# A nanobody against FMN dependent NADH:quinone oxidoreductase

The binder covers a largely helical surface of FMN dependent NADH:quinone oxidoreductase from Bacillales, together with neighbouring loops and strand residues. This surface mixes aromatic and aliphatic side chains with charged groups and exposed backbone.

Target sequence: MKVLYINSNPKPLDQSFGLRLGRHFLNELSNQNENIEIETVNLYEENIPLIDADVLDAWGKLAAGLELSPSQVEKTTRMGEILEQFLSADMYVFNTPMWNLSYPPMLKAYIDNVVMAGKTFKYTENGPQGLLGEKTAVHIQSRGGVYSEGPAQSFEFTNGYLRGVMAFIGITDYHHVYTEGMAAAPDRAEDILDAARETASVLAKELVSAKRNA

Starting nanobody: QLQLQESGPGLVKPSETLSLTCTVSGGIFNHYFIYWSWIRQPPGKGLEWIGHINYKGSADYNPSLENRVTISVDTSKNQFSLKLSSVTAADTAVYYCAREVFGIIMGPGSEYRGQGTLVTVSS

Modelled complex:
């Protein structure tokens, strides 16, 4: 089983509860099955092309069978490498903090590289159909406030988007593990993280068991 | 100018292997977002997608045909090929090669299709 760990958090590990939670989850996966291969994509350290005017023009040229500029060749080749890497994995683990009620912009840039008509979904006579139905997605998240309940619940915009995009490309086996509220209770932050770690451990065991029985 | 030319025998005996080659001239051949595909149209019927391959050899096939079909690519000659084994009269069709370009931002992508070649399966 190949796991792609997609990290959108540029902080050092020791400065992020979300990164510590993600590390714990990955360790639990490896503990359940030593043959699990984990490949890491650090979105703020790697070249992740934006869909910009140059890329849009390149797509027009590709469709018309025209030559690309050197810049367009470079960008579209890198986009292809990202897509190929994405398709090679069985499980996706997205580590994303909540920034301004949403996720970091480099996560959106990554998503734009993996939603491709003809490869991750296709158009049919009955509308779009996802192509990745036998894969799993896990959303690991840290958020300083409490968004799972109470008055801020209506401001939780991250999980719905990522779940929706995964479902659109055919990944309905989607799980969300989060740690939250550490900013409001810093003296309890380690206890809060430990509770989230327990949840992550249960999920990791469940997911590895499900893949062995599939 | 992009051109796709199908070539191969127009007559194949039942139980034998249908073999076609597509030669591509003009345009880009080696690109991650370009897939080289085979499509067929039996007499009086709609088009049926057979499968496609990219320049690195990654192939996908129509599930109804995947047990009998192999698509391969030769980047040194800008060619890709179709082999369809154990043919019957039902495999009589006009066979097209095509270039597919994947779509971004929910775009449908594009297809450029060759002229087609009739292959008849007969004793």
């Amino acid at each position: 089983m190949k796991v792609l760990y997609i990290n959108s958090n540029p902080k050092p590990l020791d400065q992020s509860f979300g990164l510590r939670l993600g590390r714990h989850f990955l360790n639990e996966l490896s503990n359940q099955n030593e043959n699990i291969e984990i490949e890491t994509v650090n979105l703020y350290e790697e070249n992740i092309p934006l869909i910009d005017a140059d890329v849009l023009d390149a797509w027009g040229k590709l469709a018309a069978g025209l030559e690309l500029s050197p810049s367009q060749v470079e960008k579209t080749t890198r986009m292809g490498e990202i897509l190929e890497q994405f398709l090679s994995a069985d499980m996706y683990v997205f580590n994303t903090p909540m920034w301004n009620l949403s996720y970091p912009p480099m996560l959106k840039a990554y998503i734009d590289n993996v939603v491709m008509a003809g490869k991750t979904f296709k158009y049919t006579e009955n509308g779009p159909q996802g192509l990745l139905g036998e894969k799993t997605a896990v959303h690991i998240q840290s958020r300083g406030g409490v968004y799972s309940e109470g008055p801020a619940q209506s401001f939780e915009f991250t999980n719905g988007y990522l779940r929706g995009v995964m479902a659109f490309i055919g990944i309905t086996d989607y799980h969300h593990v989060y740690t939250e509220g550490m900013a409001a209770a810093p003296d309890r932050a380690e206890d809060i993280l430990d509770a989230a770690r327990e949840t992550a451990s249960v999920l990791a065991k469940e997911l590895v068991s499900a893949k062995r029985n599939a | 100018q992009l051109q796709l030319q199908e070539s191969g025998p127009g007559l194949v005996k039942p139980s034998e292997t249908l073999s076609l080659t597509c030669t591509v001239s003009g345009g880009i051949f080696n690109h991650y977002f370009i897939y080289w595909s085979w499509i067929r149209q039996p007499p009086g019927k709609g088009l049926e997608w057979i499968g496609h391959i990219n320049y690195k050899g990654s192939a996908d096939y129509n599930p109804s045909l995947e047990n009998r079909v192999t698509i391969s690519v030769d980047t040194s000659k800008n060619q890709f090929s179709l082999k369809l084994s154990s043919v019957t009269a039902a495999d009589t069709a006009v066979y097209y090669c095509a270039r597919e370009v994947f779509g971004i931002i929910m775009g449908p992508g594009s297809e450029y299709r060759g002229q087609g070649t009739l292959v008849t399966v007969s004793s």

The binder's CDR1 lies against the helical residues around target Leu62 and Gly80, CDR2 approaches target Lys119, and CDR3 reaches from target Ile51 and Trp59 to Phe121 and Tyr123. Residues are numbered sequentially along each chain, without an antibody numbering scheme. All structures and outcomes here are computed predictions of the interface, untested by experiment.

Each trial mutates the parent, meaning the best design so far.

## 1. Position 33

With leucine in place of Phe33, predicted affinity falls sharply. The parent's ring sits among target Trp59, Thr76, Met79, Gly80 and Met116. Leucine is also hydrophobic but may fill this site less well, although the variant has no reliable modelled placement to confirm that.

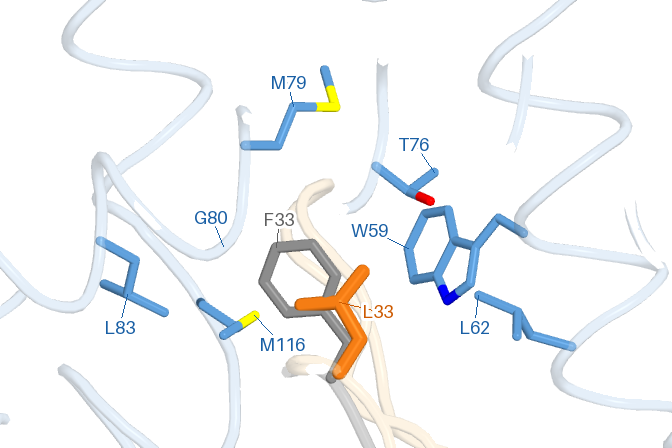
Leucine (orange) in place of Phe33 (gray), with target residues including Trp59, Met79 and Met116 in blue. Only one of the repeated predictions is pictured each time, with dashes for its possible hydrogen bonds; a bond that most other predictions lack is treated as absent in the text.

## 2. Position 106

Glycine in place of Met106 is expected to hurt. Methionine rests against target Phe121 and Phe168 while its backbone hydrogen-bonds to Tyr123. The variant's binding geometry is uncertain, but glycine has no side chain to cover those rings and may also loosen CDR3.

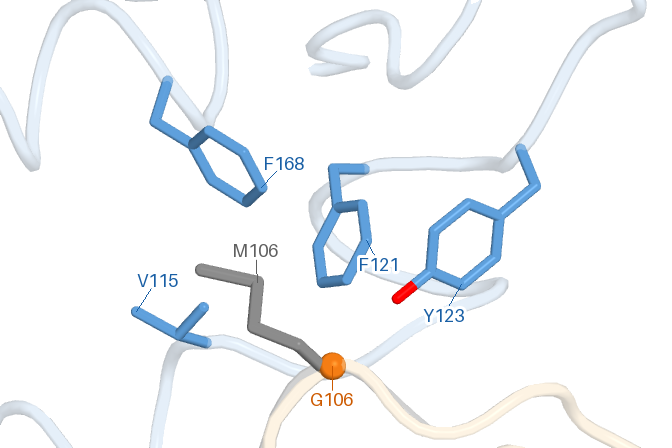
Glycine in place of Met106, near target Phe121, Tyr123 and Phe168.

## 3. Positions 33 and 99

Isoleucine in place of Phe33, with valine in place of Arg99, makes a much poorer predicted binder. The mutations remove both the aromatic ring and the arginine that hydrogen-bonds to the target backbone at Leu62 and Ala63. Either loss could matter, and there is no dependable structure to inspect.

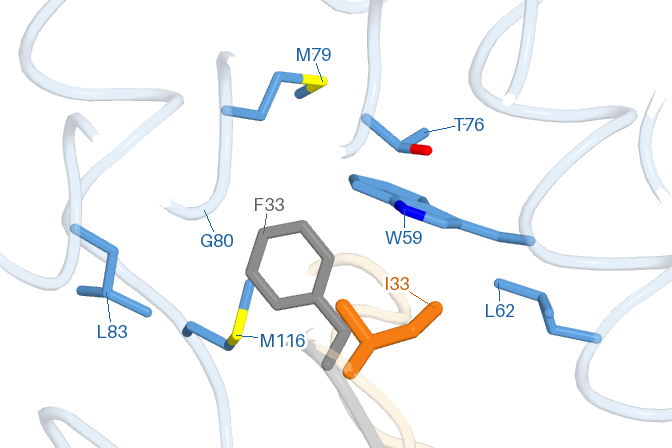
Isoleucine in place of Phe33, near target Trp59, Met79 and Met116.

## 4. Position 104

Predicted affinity falls with methionine in place of Ile104. Isoleucine nestles against target Ile51, Trp59 and Met116. Its compact, branched shape may suit this patch better than a flexible chain does, though the methionine's position remains uncertain.

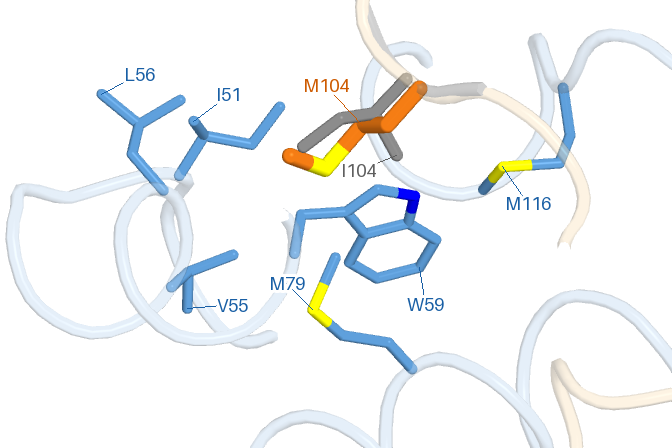
Methionine in place of Ile104, near target Ile51, Trp59 and Met116.

## 5. Positions 28, 32 and 106

Valine in place of Ile28, histidine in place of Tyr32 and glycine in place of Met106 are together expected to hurt badly. In the parent, Ile28 touches target Leu68, and Tyr32 lies along target Thr77, Gly80 and Glu81. The variant cannot be placed reliably. Glycine alone costs less in trial 2, suggesting that one or both smaller CDR1 side chains add to the loss.

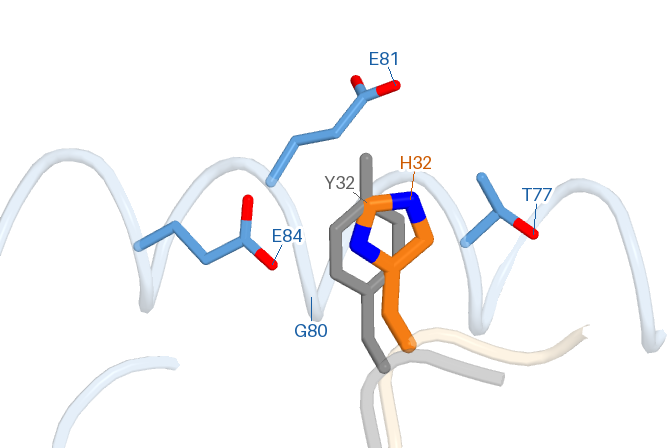
Histidine in place of Tyr32, near target Thr77, Gly80 and Glu81.

## 6. Positions 105 and 109

With leucine in place of Ile105 and proline in place of Gly109, predicted affinity rises. Leucine keeps the contact with target Ile51, while proline meets target Ala117 where glycine has no steady partner. Proline might also stiffen CDR3, but neither mutation is tested alone. Both enter the parent.

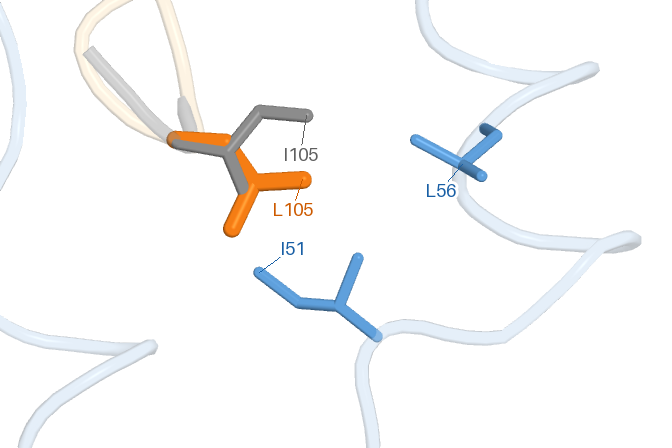
Leucine in place of Ile105, near target Ile51 and Leu56.

## 7. Position 102

Tryptophan in place of Phe102 leaves predicted affinity about level. The backbone hydrogen bond to target Trp59 and the contact with Lys119 persist. Contact with target Gly118 disappears, and binder Pro109 leaves target Ala117. The larger ring offers no evident advantage, so the parent keeps phenylalanine.

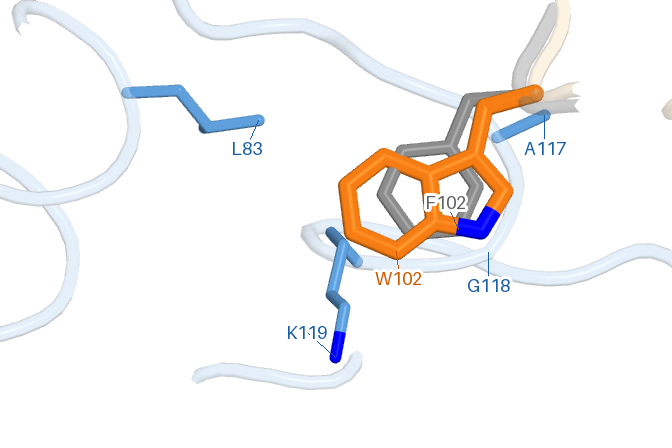
Tryptophan in place of Phe102, near target Ala117, Gly118 and Lys119.

## 8. Positions 32, 35 and 106

Histidine in place of Tyr32, aspartate in place of Tyr35 and phenylalanine in place of Met106 give a better predicted binder. Asp35 replaces a hydrogen bond to target Lys119 with a salt bridge. Phe106 retains methionine's partners and adds target Val115. His32 touches target Thr77 and Gly80, whereas this parent's tyrosine touches Gly80, Leu83 and Glu84.

Elsewhere, binder Ile34 loses target Leu62, and binder Phe102 loses target Gly118. The gain belongs to the combination, and all three mutations carry forward.

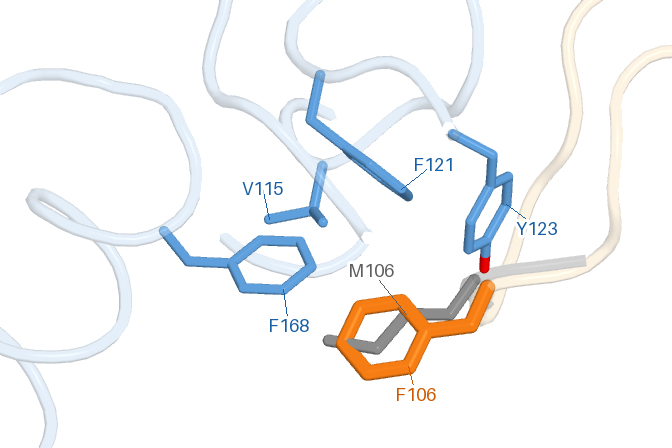
Phenylalanine in place of Met106, near target Val115, Phe121 and Phe168.

## 9. Position 35

Tyrosine in place of Asp35 is expected to hurt. It hydrogen-bonds to target Lys119 and leans against it, and the lost contacts of binder Ile34 and Phe102 return. These apparently do not repay the loss of the salt bridge, so aspartate stays.

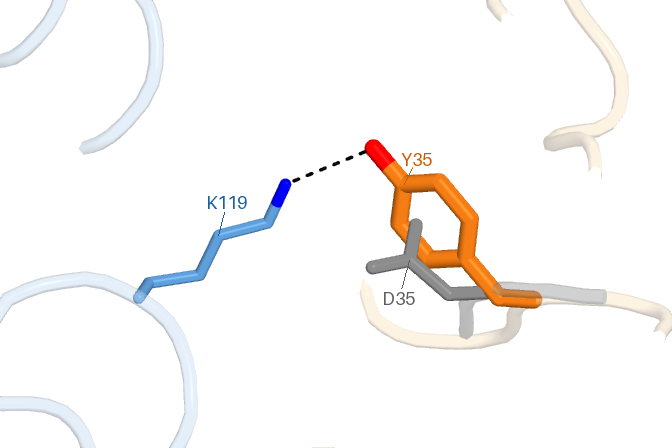
Tyrosine in place of Asp35, beside target Lys119.

## 10. Positions 32, 33 and 106

Tyrosine in place of His32, leucine in place of Phe33 and tryptophan in place of Phe106 make predicted affinity fall steeply. No trustworthy arrangement emerges. Trial 1 makes the loss of the ring beside target Trp59 and Met79 a plausible cause, but tryptophan might also crowd target Phe121 and Phe168.

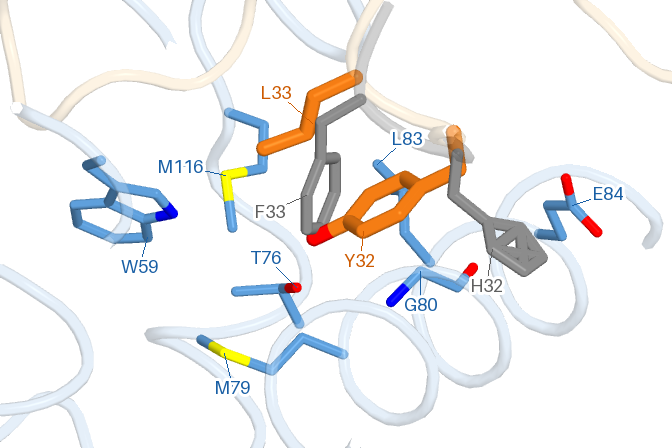
Tyrosine in place of His32 and leucine in place of Phe33, near target Trp59, Met79, Gly80 and Glu84.

## 11. Position 32

On its own, tyrosine in place of His32 is expected to help. It keeps target Thr77 and Gly80 and adds Glu81, suggesting that the longer side chain covers this helix better. Binder Ile28 also gains target Glu67, and binder Pro108 gains target Tyr123. Tyr32 joins the parent, showing that a favorable combination like that of trial 8 can include a residue worth reversing.

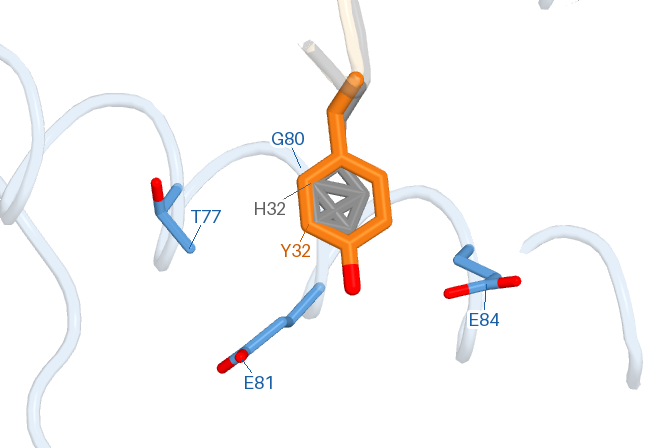
Tyrosine in place of His32, near target Thr77, Gly80 and Glu81.

## 12. Position 106

Glycine in place of Phe106 yields a poorer predicted binder. The backbone hydrogen bond to target Tyr123 survives, but packing against Phe121 and Phe168 vanishes. A new contact between binder Leu2 and target Gly65 does not compensate. As in trial 2, this aromatic patch seems to need hydrophobic cover.

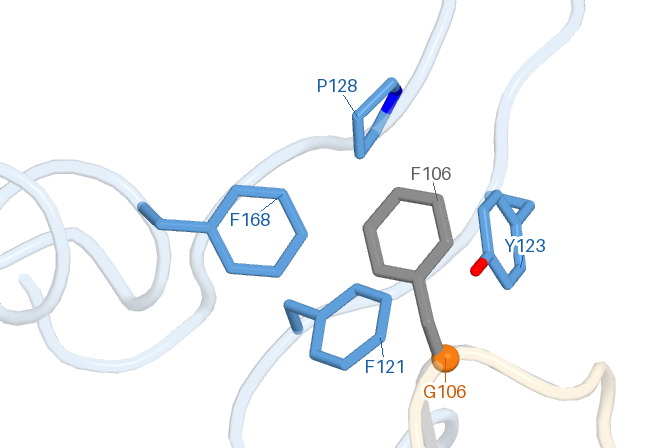
Glycine in place of Phe106, near target Phe121, Tyr123 and Phe168.

## 13. Position 35

With tyrosine in place of Asp35, now alongside Tyr32, predicted affinity falls sharply. This position's salt bridge to target Lys119 again becomes a hydrogen bond. Yet binder Asp60 gains a salt bridge to that lysine, while Ile34 and Phe102 regain target Leu62 and Gly118, respectively. The contacts do not explain so large a fall.

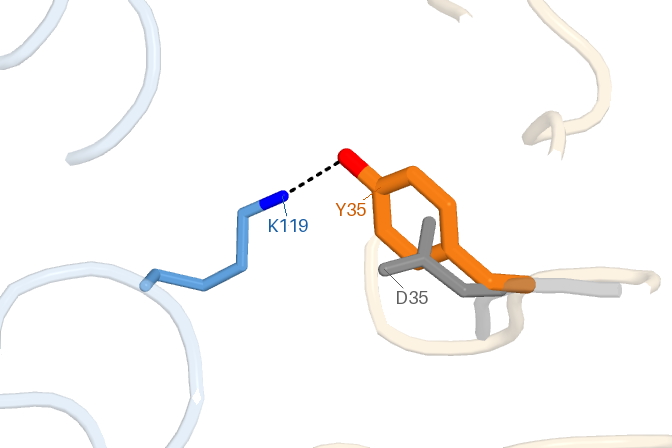
Tyrosine in place of Asp35, next to target Lys119.

## 14. Positions 35 and 102

Tyrosine in place of Asp35, paired with leucine in place of Phe102, produces a better predicted binder. Leu102 keeps the backbone hydrogen bond to target Trp59 and the contact with Lys119, exchanging Leu83 for Gly118. Tyr35 rests against the lysine, which gains a hydrogen bond with binder Ser58. Binder Phe33 trades target Thr76 for Leu83, Ile34 regains target Leu62, and Ile28 releases target Leu68.

Only Leu102 separates this variant from trial 13, so leucine earns the credit when Tyr35 is present. Its smaller size may let neighbouring residues settle around the lysine. Both mutations enter the parent.

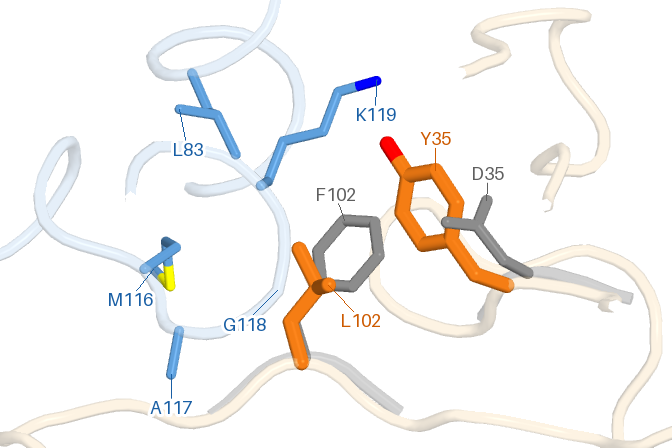
Leucine in place of Phe102 and tyrosine in place of Asp35, near target Leu83, Gly118 and Lys119.

## 15. Positions 32, 60 and 102

Histidine in place of Tyr32, asparagine in place of Asp60 and phenylalanine in place of Leu102 are expected to hurt greatly. His32 retains only target Gly80, giving up Thr77, Glu81 and Glu84. Neutral Asn60 loses the salt bridge to target Lys119, and binder Ser58 loses its hydrogen bond. The Tyr35 and Phe102 pairing of trial 13 also returns, so no single mutation can take the blame.

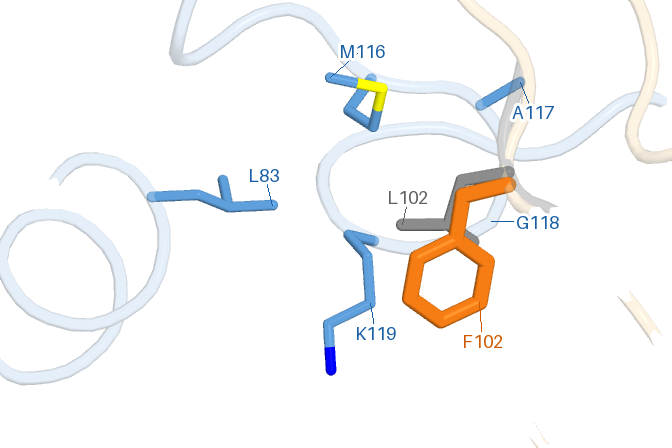
Phenylalanine in place of Leu102, near target Met116 and Lys119.

## 16. Positions 31 and 102

Asparagine in place of His31, with phenylalanine in place of Leu102, gives a far poorer predicted binder. Asn31 preserves histidine's contact with target Leu62 and its hydrogen bond to Thr76. Phe102, however, lacks the backbone hydrogen bond to target Trp59. Binder Phe33 slips from target Gly80 and Leu83 toward Thr76, and Ser58 releases target Lys119.

New hydrogen bonds from binder Tyr35 to target Lys119 and binder Asn54 to target Glu84 do not compensate. Trials 13 and 14 point to phenylalanine as the likelier cause, without clearing asparagine.

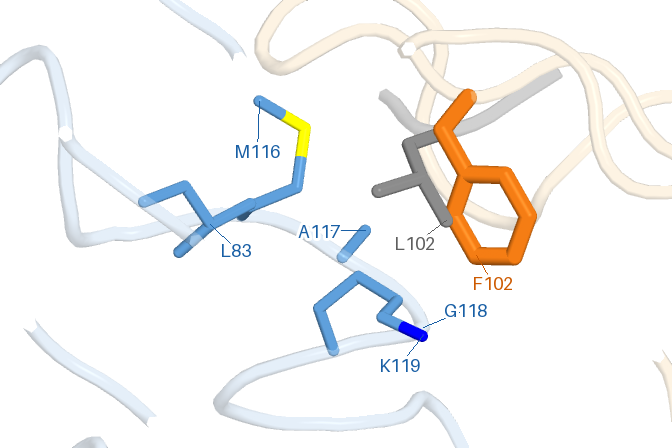
Phenylalanine in place of Leu102, near target Leu83, Gly118 and Lys119.

## What this target wants from a binder

The best design is that of trial 14, a far better predicted binder than the start. It differs only in CDR3, carrying Leu102, Leu105, Phe106 and Pro109.

Final sequence: QLQLQESGPGLVKPSETLSLTCTVSGGIFNHYFIYWSWIRQPPGKGLEWIGHINYKGSADYNPSLENRVTISVDTSKNQFSLKLSSVTAADTAVYYCAREVLGILFGPPSEYRGQGTLVTVSS

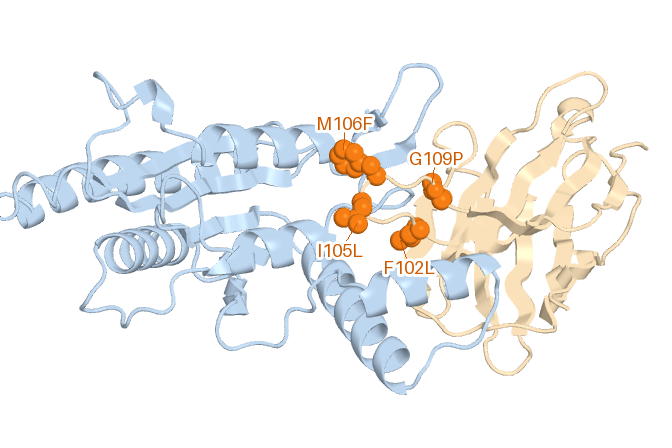
The final complex, with the target pale blue, the binder pale orange and side chains that differ from the start as orange spheres.

In CDR1, the predictions favor aromatic side chains: Phe33 against target Trp59, Met79 and Met116, and Tyr32 along the helix around target Gly80. In CDR3, they favor branched Ile104 beside target Ile51 and Trp59, and a substantial hydrophobic residue such as Phe106 over target Phe121 and Phe168. Leu105 and Pro109 are supported only as a pair.

Around target Lys119, the preferences depend on one another. With binder Phe102, aspartate is favored at position 35, but the best predicted combination is Tyr35 with Leu102, while Ser58 and Asp60 supply polar partners for the lysine. The modelled interface also retains hydrogen bonds from binder His31 and Arg99 and from the CDR3 backbone.

The predictions argue against leucine at binder position 33, histidine at 32, methionine at 104, glycine at 106, and pairing Tyr35 with Phe102.